A surface rich in arginine poses a mixed chemical problem: the charged tips need water or polar partners, while the stems can lie against hydrocarbon. This site on a DUF3291 domain-containing protein from the Streptomyces althioticus group combines such arginines with aromatic rings, leucines and polar loops. Every structure and binding outcome below was predicted by computation, and none was measured.

Target sequence: MPRLALYTFGVLTCPLSDPAPATREFYALGEAVYRSVAAHPGYLAHAEPAGGEQGVLFGADWGAWGEFAVPAWYAKGRTPDTIALAATLSLWIDLGSARDAVYTGLHREALTRRLDWFERSPHPSHVLWWVSEDVTPTWQEGVEKLERLHHDGPAPHRFTFSRPYTPESAPARA

Starting minibinder: SFTLKEIEIILRFYLRDFGVSSEKEVDRLVAKYKPSIEELIREKGGDNLDEIFSLFNRIIEEYEQ

Predicted starting complex, target first:
């Protein structure tokens, strides 16, 4: 059975080293949100460093999840010391489970606060795609698909909750 | 339960992700469908996710026409 990959990415409003109150609030909530999402029915996995490093993104060993990467619109002259980012990569049994996890519970509360935490951007913040049951999606794959979503729009191999596709490449509903 | 404000915020992101790129057009659509969101909350409760997304998908379908 194919599994649904979800990559999310956002650029925060201040550097990690000197966070504004809203950024501190985001990170204080984030651990609880992550645990709430991981407890949701239909959750399969999310990317974690192989050595268990919490909060480390660049330079960590991500194992099968591949080397950490970011979209071009972040990497252009920026680092976490200049502006912070948030990124996730996760696996779900189906679209409804991923939708429910993202839009209910503690994540719903986080989502309604998004304008306070993230810079306003013309770039997309999530992308979905189907992977074979025994395949682990990678950070680089998520970045590529998010960039392609921005430039070329949704397609059966890169889509959003508002324009989803089935594993058979047919239009679906979230 | 979802509040009216929460559903409106989520609709904004849903429309942006769909391809409604103009903030003015997103504002117009959210305002246009605010009474429908209020009715949904009143009749079905603010915690029926399937009904919320059914409304969102109807908004998308109408927008494309």

Each candidate was compared with the template, the best design up to that point. Residues numbered up to 65 are the binder's, and all higher numbers cited are the target's.

## Candidate 1: Y14L+F18H+L49I

Binder Tyr14 hydrogen-bonded to the backbone of target Phe161 and Ser162, Phe18 touched Ser162 and Arg163, and Leu49 lay against Arg99, Asp100, Tyr103 and Thr104. The combination was predicted to be tolerated, without displacing the template. Leu14 touched only Ser162, His18 met Pro154, and Ile49 kept only Arg99. New hydrogen bonds from Asp17 to Ser125 may have offset the losses.

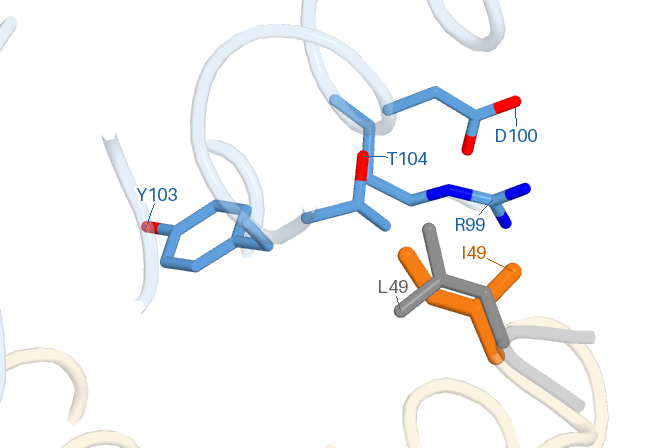
L49I beside target Arg99, Asp100, Tyr103 and Thr104, with the old side chain gray, the new one orange and target residues blue. Throughout, dashed lines are the polar contacts of just the one model drawn; the text goes by what most predictions agree on, which may be fewer bonds.

## Candidate 2: E6K+D17E+E64L

Glu6 and Glu64 formed salt bridges with target Arg108 and Arg163, and Asp17 hydrogen-bonded to His126. The predicted effect was strongly negative, and the binder could not be placed reliably. Removing acidic partners from the arginines was a plausible cause, although the longer residue at 17 could also have contributed.

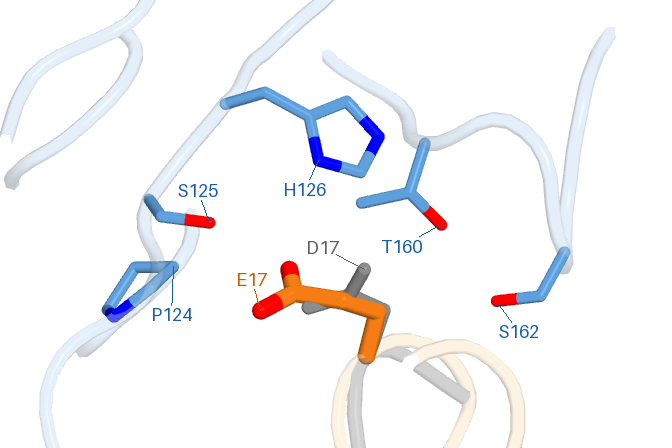
D17E overlaid on the earlier pose, near target Ser125, His126 and Thr160.

## Candidate 3: L49N

Leu49, on the third helix, rested on target Arg99, Asp100, Tyr103 and Thr104. The candidate was expected to be a much weaker binder. No dependable pose emerged, perhaps because a polar amide made a poor cover for the tyrosine ring and neighboring hydrocarbon.

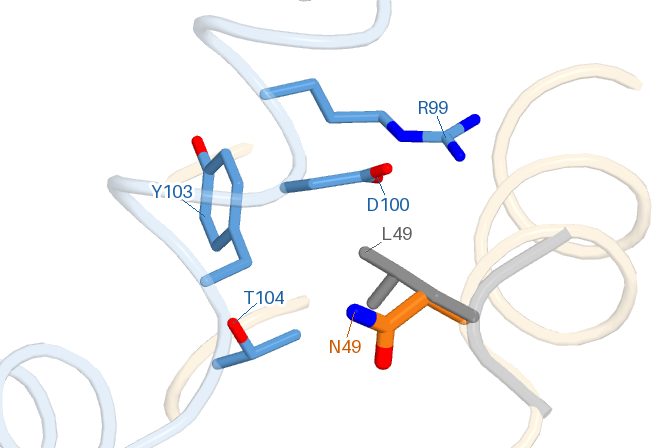
L49N overlaid on the earlier pose, with target Arg99, Asp100, Tyr103 and Thr104.

## Candidate 4: F2K

Phe2, at the start of the first helix, leaned on target Arg108. The mutation was predicted to boost binding, and this became the template. Lys2 touched Thr104, and the pose shifted so that Tyr14 and Asp17 reached Tyr103, while Glu6 left Thr112. The benefit may have come from this reseating more than from lysine's own contact.

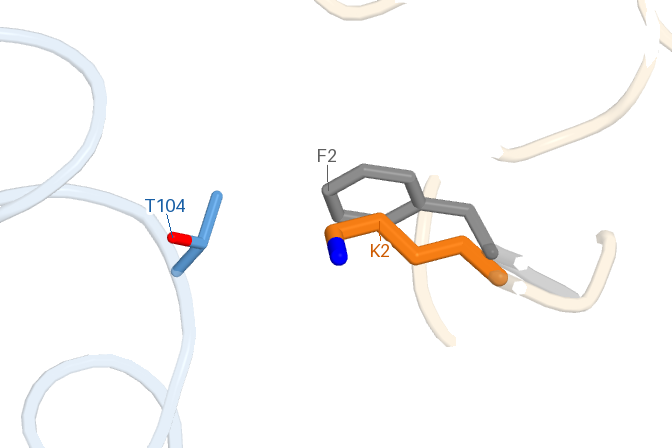
F2K near target Thr104, with the old binder overlaid on the new pose.

## Candidate 5: S21F

Ser21, in a binder loop, only grazed target Arg120. The candidate underperformed badly in silico. Phe21 also just grazed Arg120, and Phe18 gained contact with Ser162, so the contacts did not explain the drop.

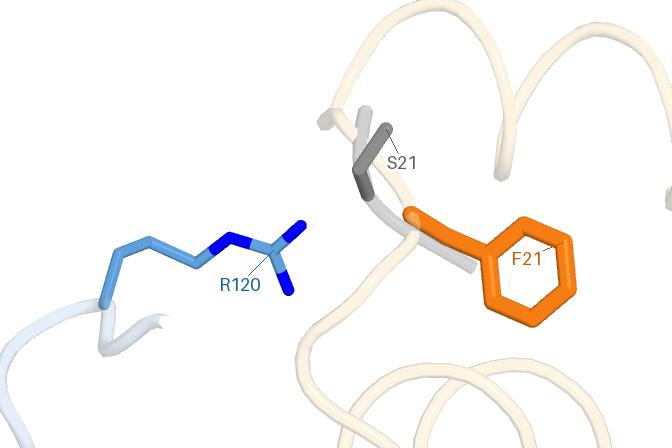
S21F beside target Arg120.

## Candidate 6: R16M+E23D+E64D

Arg16 sat near the like charge of target Arg120, Glu23 paired with that arginine, and Glu64 paired with Arg163. Predicted binding was essentially unchanged, so the template stayed. Asp23 kept its salt bridge, but Met16 and Asp64 had no lasting contacts. In a shifted pose Lys2 paired with Glu109, which may have helped balance the losses.

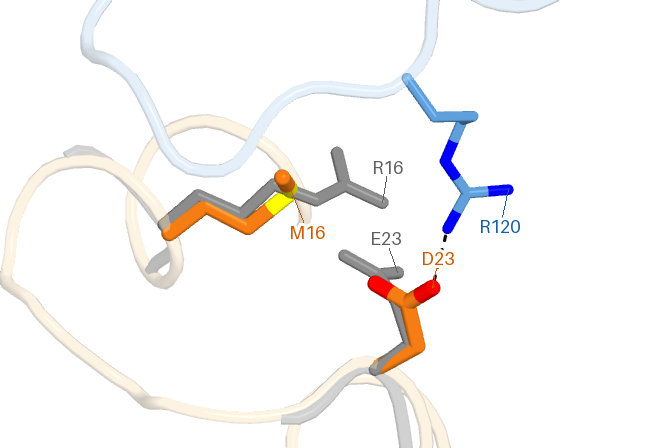
E23D and R16M near target Arg120, with the old binder overlaid on the new pose.

## Candidate 7: L49N

In the Lys2 template, Leu49 touched target Asp100 and Thr104. Asparagine was predicted to be severely damaging here too, leaving the pose uncertain. Even this smaller footprint apparently called for a nonpolar side chain.

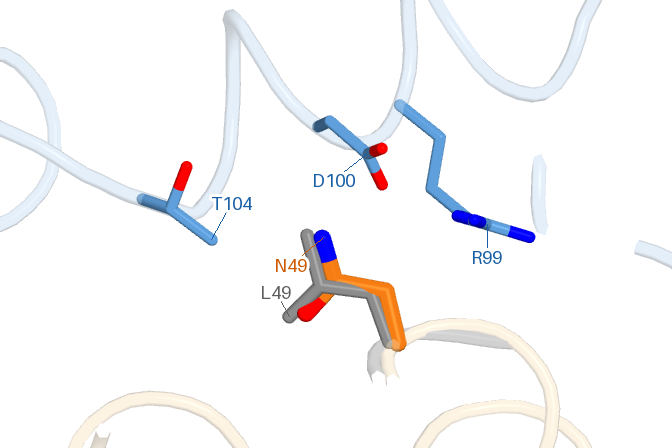
L49N overlaid on the earlier pose, with target Arg99, Asp100 and Thr104.

## Candidate 8: F53W

Phe53, a helical turn beyond Leu49, lay against target Arg99 and Tyr103. Tryptophan was predicted to diminish binding sharply. No trustworthy placement was found; the larger ring may not have fitted the available space.

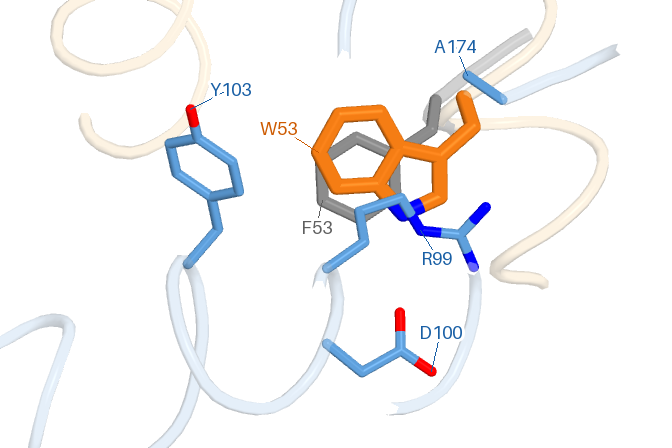
F53W overlaid on the earlier pose, among target Arg99, Asp100, Tyr103 and Ala174.

## Candidate 9: K2Y+E6Q+Y14F

Lys2 touched target Thr104, Glu6 paired with Arg108, and Tyr14 contacted Tyr103, Phe161 and Ser162, hydrogen-bonding to the Phe161 backbone. The candidate was expected to be a far weaker binder, and its pose was unresolved. Both the charge at 6 and the hydroxyl at 14 were gone, but no single mutation could be blamed.

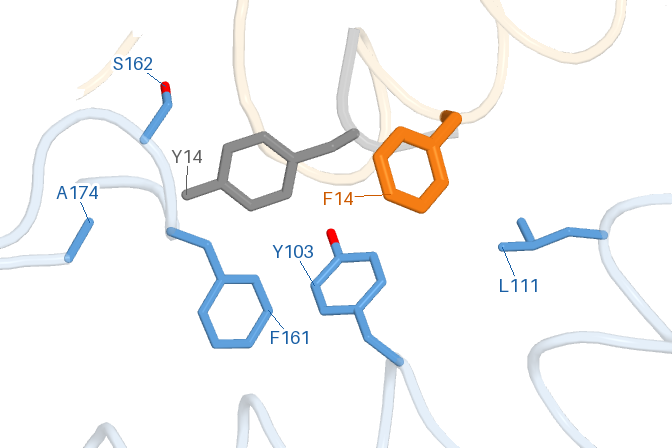
Y14F with target Tyr103, Leu111, Phe161 and Ser162.

## Candidate 10: I9L+F18N+N57D

Ile9 rested on target Thr112, Phe18 brushed Ser162, and Asn57 lightly touched Phe161, Ser162 and Ala174. Together the mutations outperformed the template in silico and were carried forward. Leu9 met Leu111, Asn18 hydrogen-bonded to the side chain and backbone of Ser162, and Asp57 remained peripheral. Better polar pairing with the loop may have helped, though the contributions were not separated.

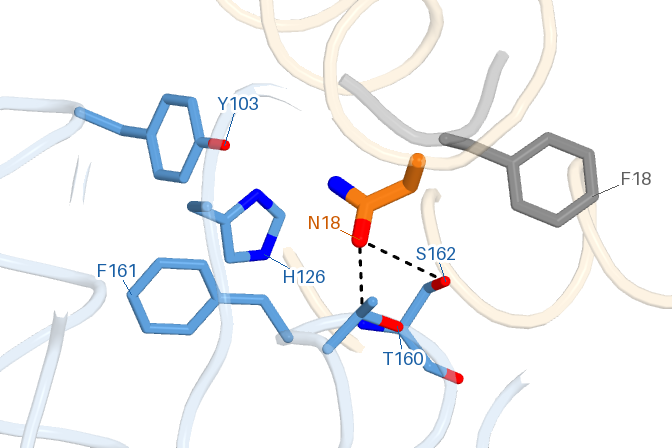
F18N near target His126, Thr160, Phe161 and Ser162.

## Candidate 11: Y14N

Tyr14 still lay against target Tyr103, Phe161 and Ser162, with its hydrogen bond to the Phe161 backbone. The predicted effect was positive, making this the template. Asn14 hydrogen-bonded to Tyr103 and Ser162. The pose shifted, bringing Arg16 to the Ser121 backbone and Asp17 onto Pro124, while Lys2 left Thr104. A compact amide probably let the helix settle differently while still bonding to the target.

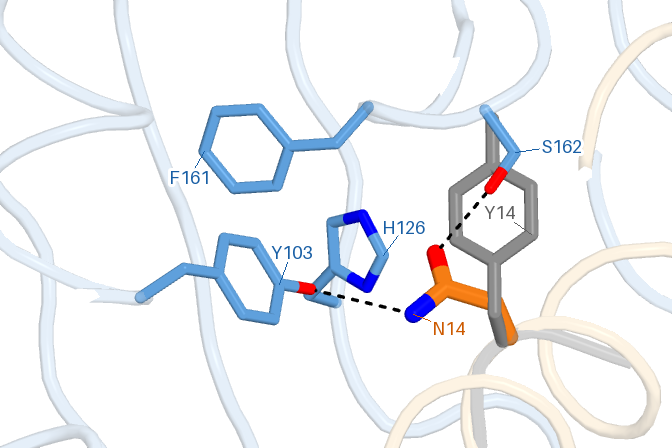
Y14N with target Tyr103, Phe161 and Ser162, the old binder overlaid on the new pose.

## Candidate 12: E23Q+F53R+I60L

Glu23 paired with target Arg120, Ile60 touched Arg163, and Phe53 sat among Arg99, Tyr103, Phe161 and Ser162. The set was predicted to be highly damaging and gave no reliable pose. A positive charge near Arg99 and the loss of the acid facing Arg120 were both possible causes.

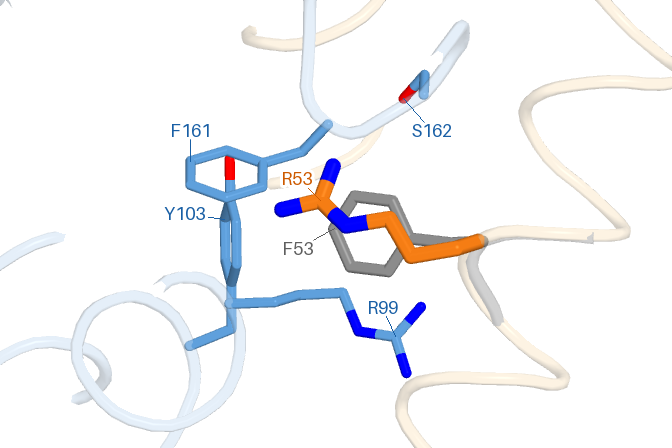
F53R overlaid on the earlier pose, among target Arg99, Tyr103, Phe161 and Ser162.

## Candidate 13: D17S

Asp17 touched target Pro124 and hydrogen-bonded to His126 and to the side chain and backbone of Ser125. Serine was predicted to diminish binding greatly, and the placement became doubtful. A short, neutral hydroxyl probably could not replace the carboxylate's network.

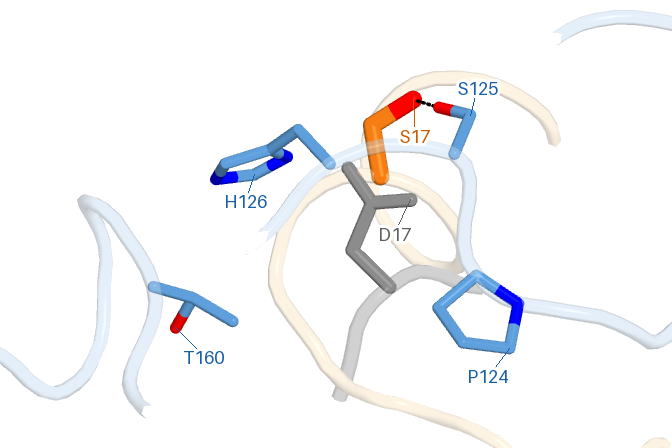
D17S beside target Pro124, Ser125, His126 and Thr160.

## Candidate 14: F13N

Phe13, midway along the first helix, lay on target Arg114 and Leu115. The candidate fell far short of the template in silico. Asn13 scarcely reached Arg114, while Ile10 lost Arg108 and Arg16 lost its bond to Ser121. The ring had likely supplied nonpolar cover that also steadied its neighbors.

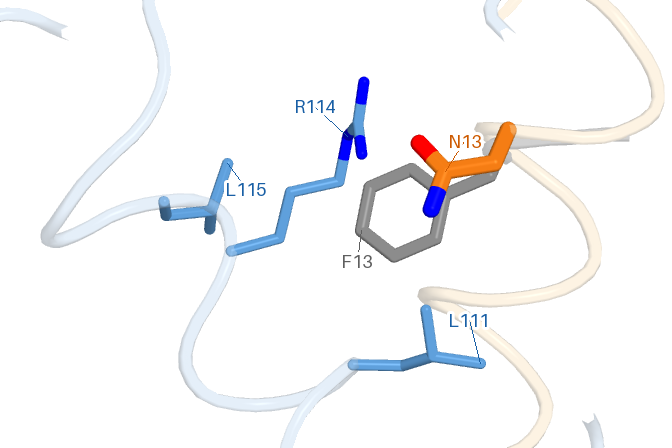
F13N with target Leu111, Arg114 and Leu115.

## Candidate 15: F53Y

Phe53 was bordered by target Arg99, Tyr103, Phe161 and Ser162. Adding a hydroxyl had a large negative predicted effect, with no credible pose. Alongside the tryptophan result, this suggested a snug space with little allowance for extra bulk or polarity.

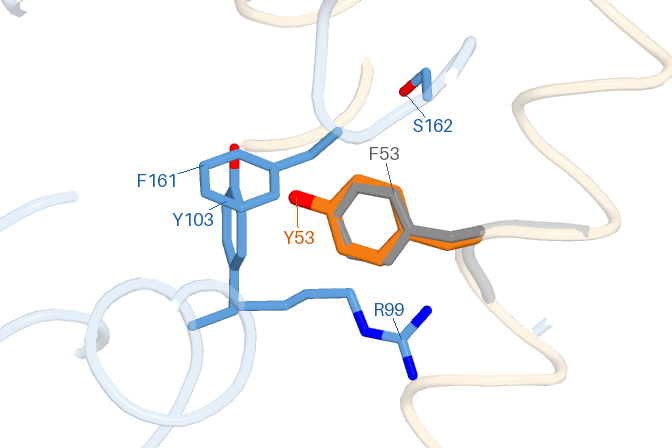
F53Y overlaid on the earlier pose, among target Arg99, Tyr103, Phe161 and Ser162.

## Candidate 16: F13Q

Phe13 covered target Arg114 and Leu115. With glutamine, the design was expected to be a much weaker binder and could not be positioned with confidence. The longer amide did not rescue the position, suggesting that nonpolar surface mattered more than reach.

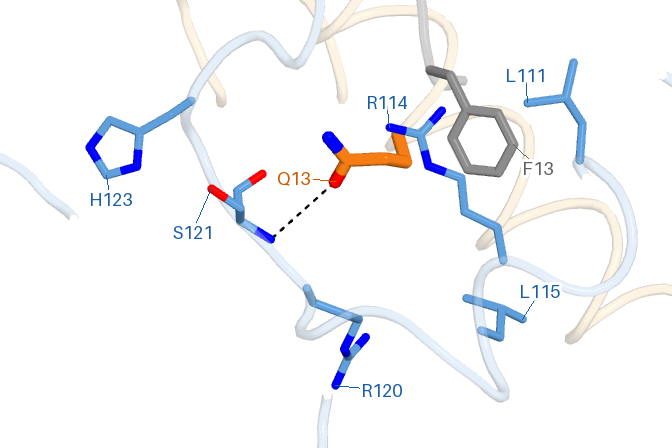
F13Q near target Leu111, Arg114, Leu115 and Arg120.

## Candidate 17: L49E

Leu49 was again in contact with target Arg99, Asp100, Tyr103 and Thr104. Glutamate underperformed by a wide margin in silico, yielding no settled pose. Like asparagine, it presumably spoiled a nonpolar contact, and its charge may also have been repelled by Asp100.

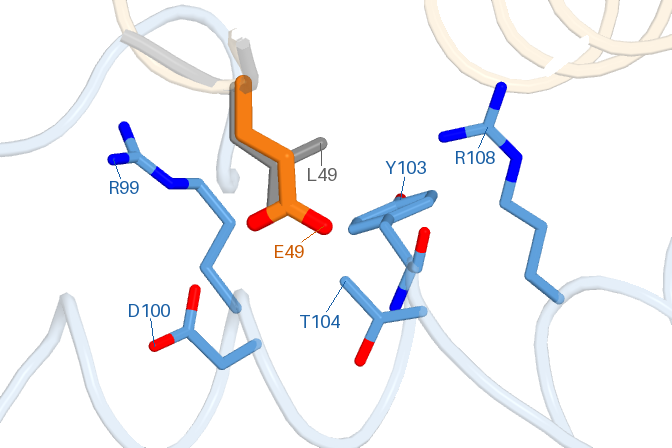
L49E overlaid on the earlier pose, with target Arg99, Asp100, Tyr103 and Thr104.

## Candidate 18: E6D+I7L+I10L

Glu6 paired with target Arg108 and touched Thr112, Ile7 skimmed Arg108, and Ile10 contacted Tyr103 and Arg108. The predicted effect was neutral, and the template was retained. Asp6 kept Thr112 but lost the salt bridge, Leu7 stayed marginal, and Leu10 touched Tyr103 and Leu111. Asn14 lost its bond to Tyr103. The new leucine contact may have compensated; evidently the salt bridge itself was dispensable in this combination.

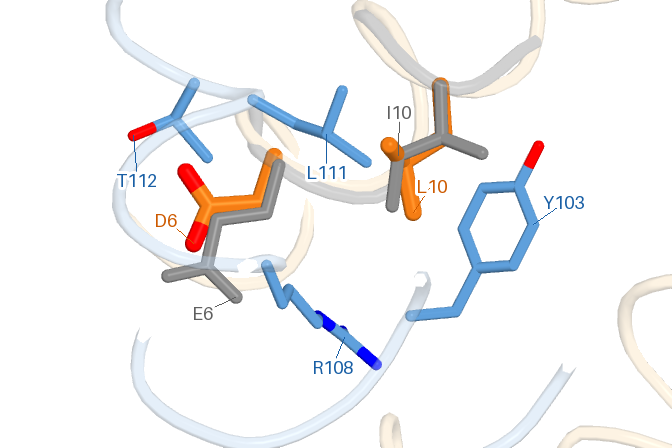
I10L and E6D with target Tyr103, Arg108, Leu111 and Thr112.

## Candidate 19: I60D

Ile60, late in the third helix, rested on target Arg163. Aspartate was predicted to diminish binding, and it was not kept. Asp60 still touched Arg163, but Asp57 lost its salt bridge there and Ile10 left Arg108, despite new backbone bonds from Asn14 and Asp17. With acids already at 57 and 64, a nonpolar partner for the arginine's stem was probably more useful.

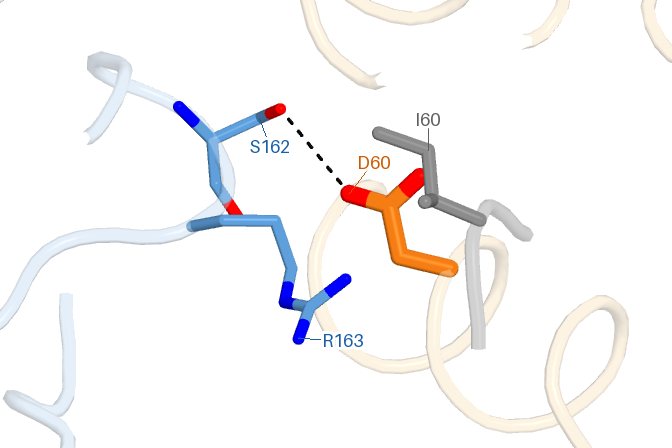
I60D beside target Ser162 and Arg163.

## What the target favored

The best design was candidate 11, carrying F2K+I9L+Y14N+F18N+N57D. It was expected to be a much stronger binder than the start, and its interface was modelled with confidence.

Final sequence: SKTLKEIELILRFNLRDNGVSSEKEVDRLVAKYKPSIEELIREKGGDNLDEIFSLFDRIIEEYEQ

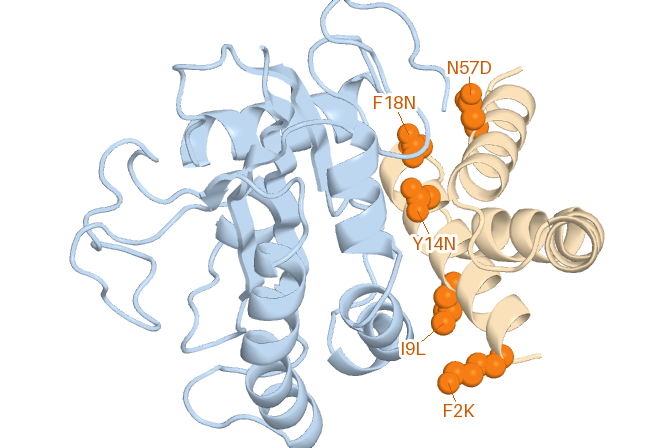
The final complex, with the target pale blue, the binder pale orange and side chains differing from the start as orange spheres.

The predictions favored nonpolar anchors: Phe13 on target Arg114 and Leu115, Leu49 on the helix from Arg99 to Thr104, and Phe53 among Arg99, Tyr103 and Phe161. Leu9, Ile10 and Ile60 added further cover. They also favored compact polar side chains facing the loops, with Asp17 bonding to Ser125 and His126, Asn14 to Tyr103 and Ser162, and Asn18, in the final pose, to Thr160.

Acids met the surrounding arginines: Glu6 and Asp47 at Arg108, Glu23 at Arg120, Asp50 at Arg99, and Asp57 and Glu64 at Arg163, although none was tested alone. Lysine was preferred to phenylalanine at 2, despite having no steady final contact. The predictions argued against amides at 13, polar residues at 49, larger rings at 53, serine at 17, phenylalanine at 21 and another acid at 60.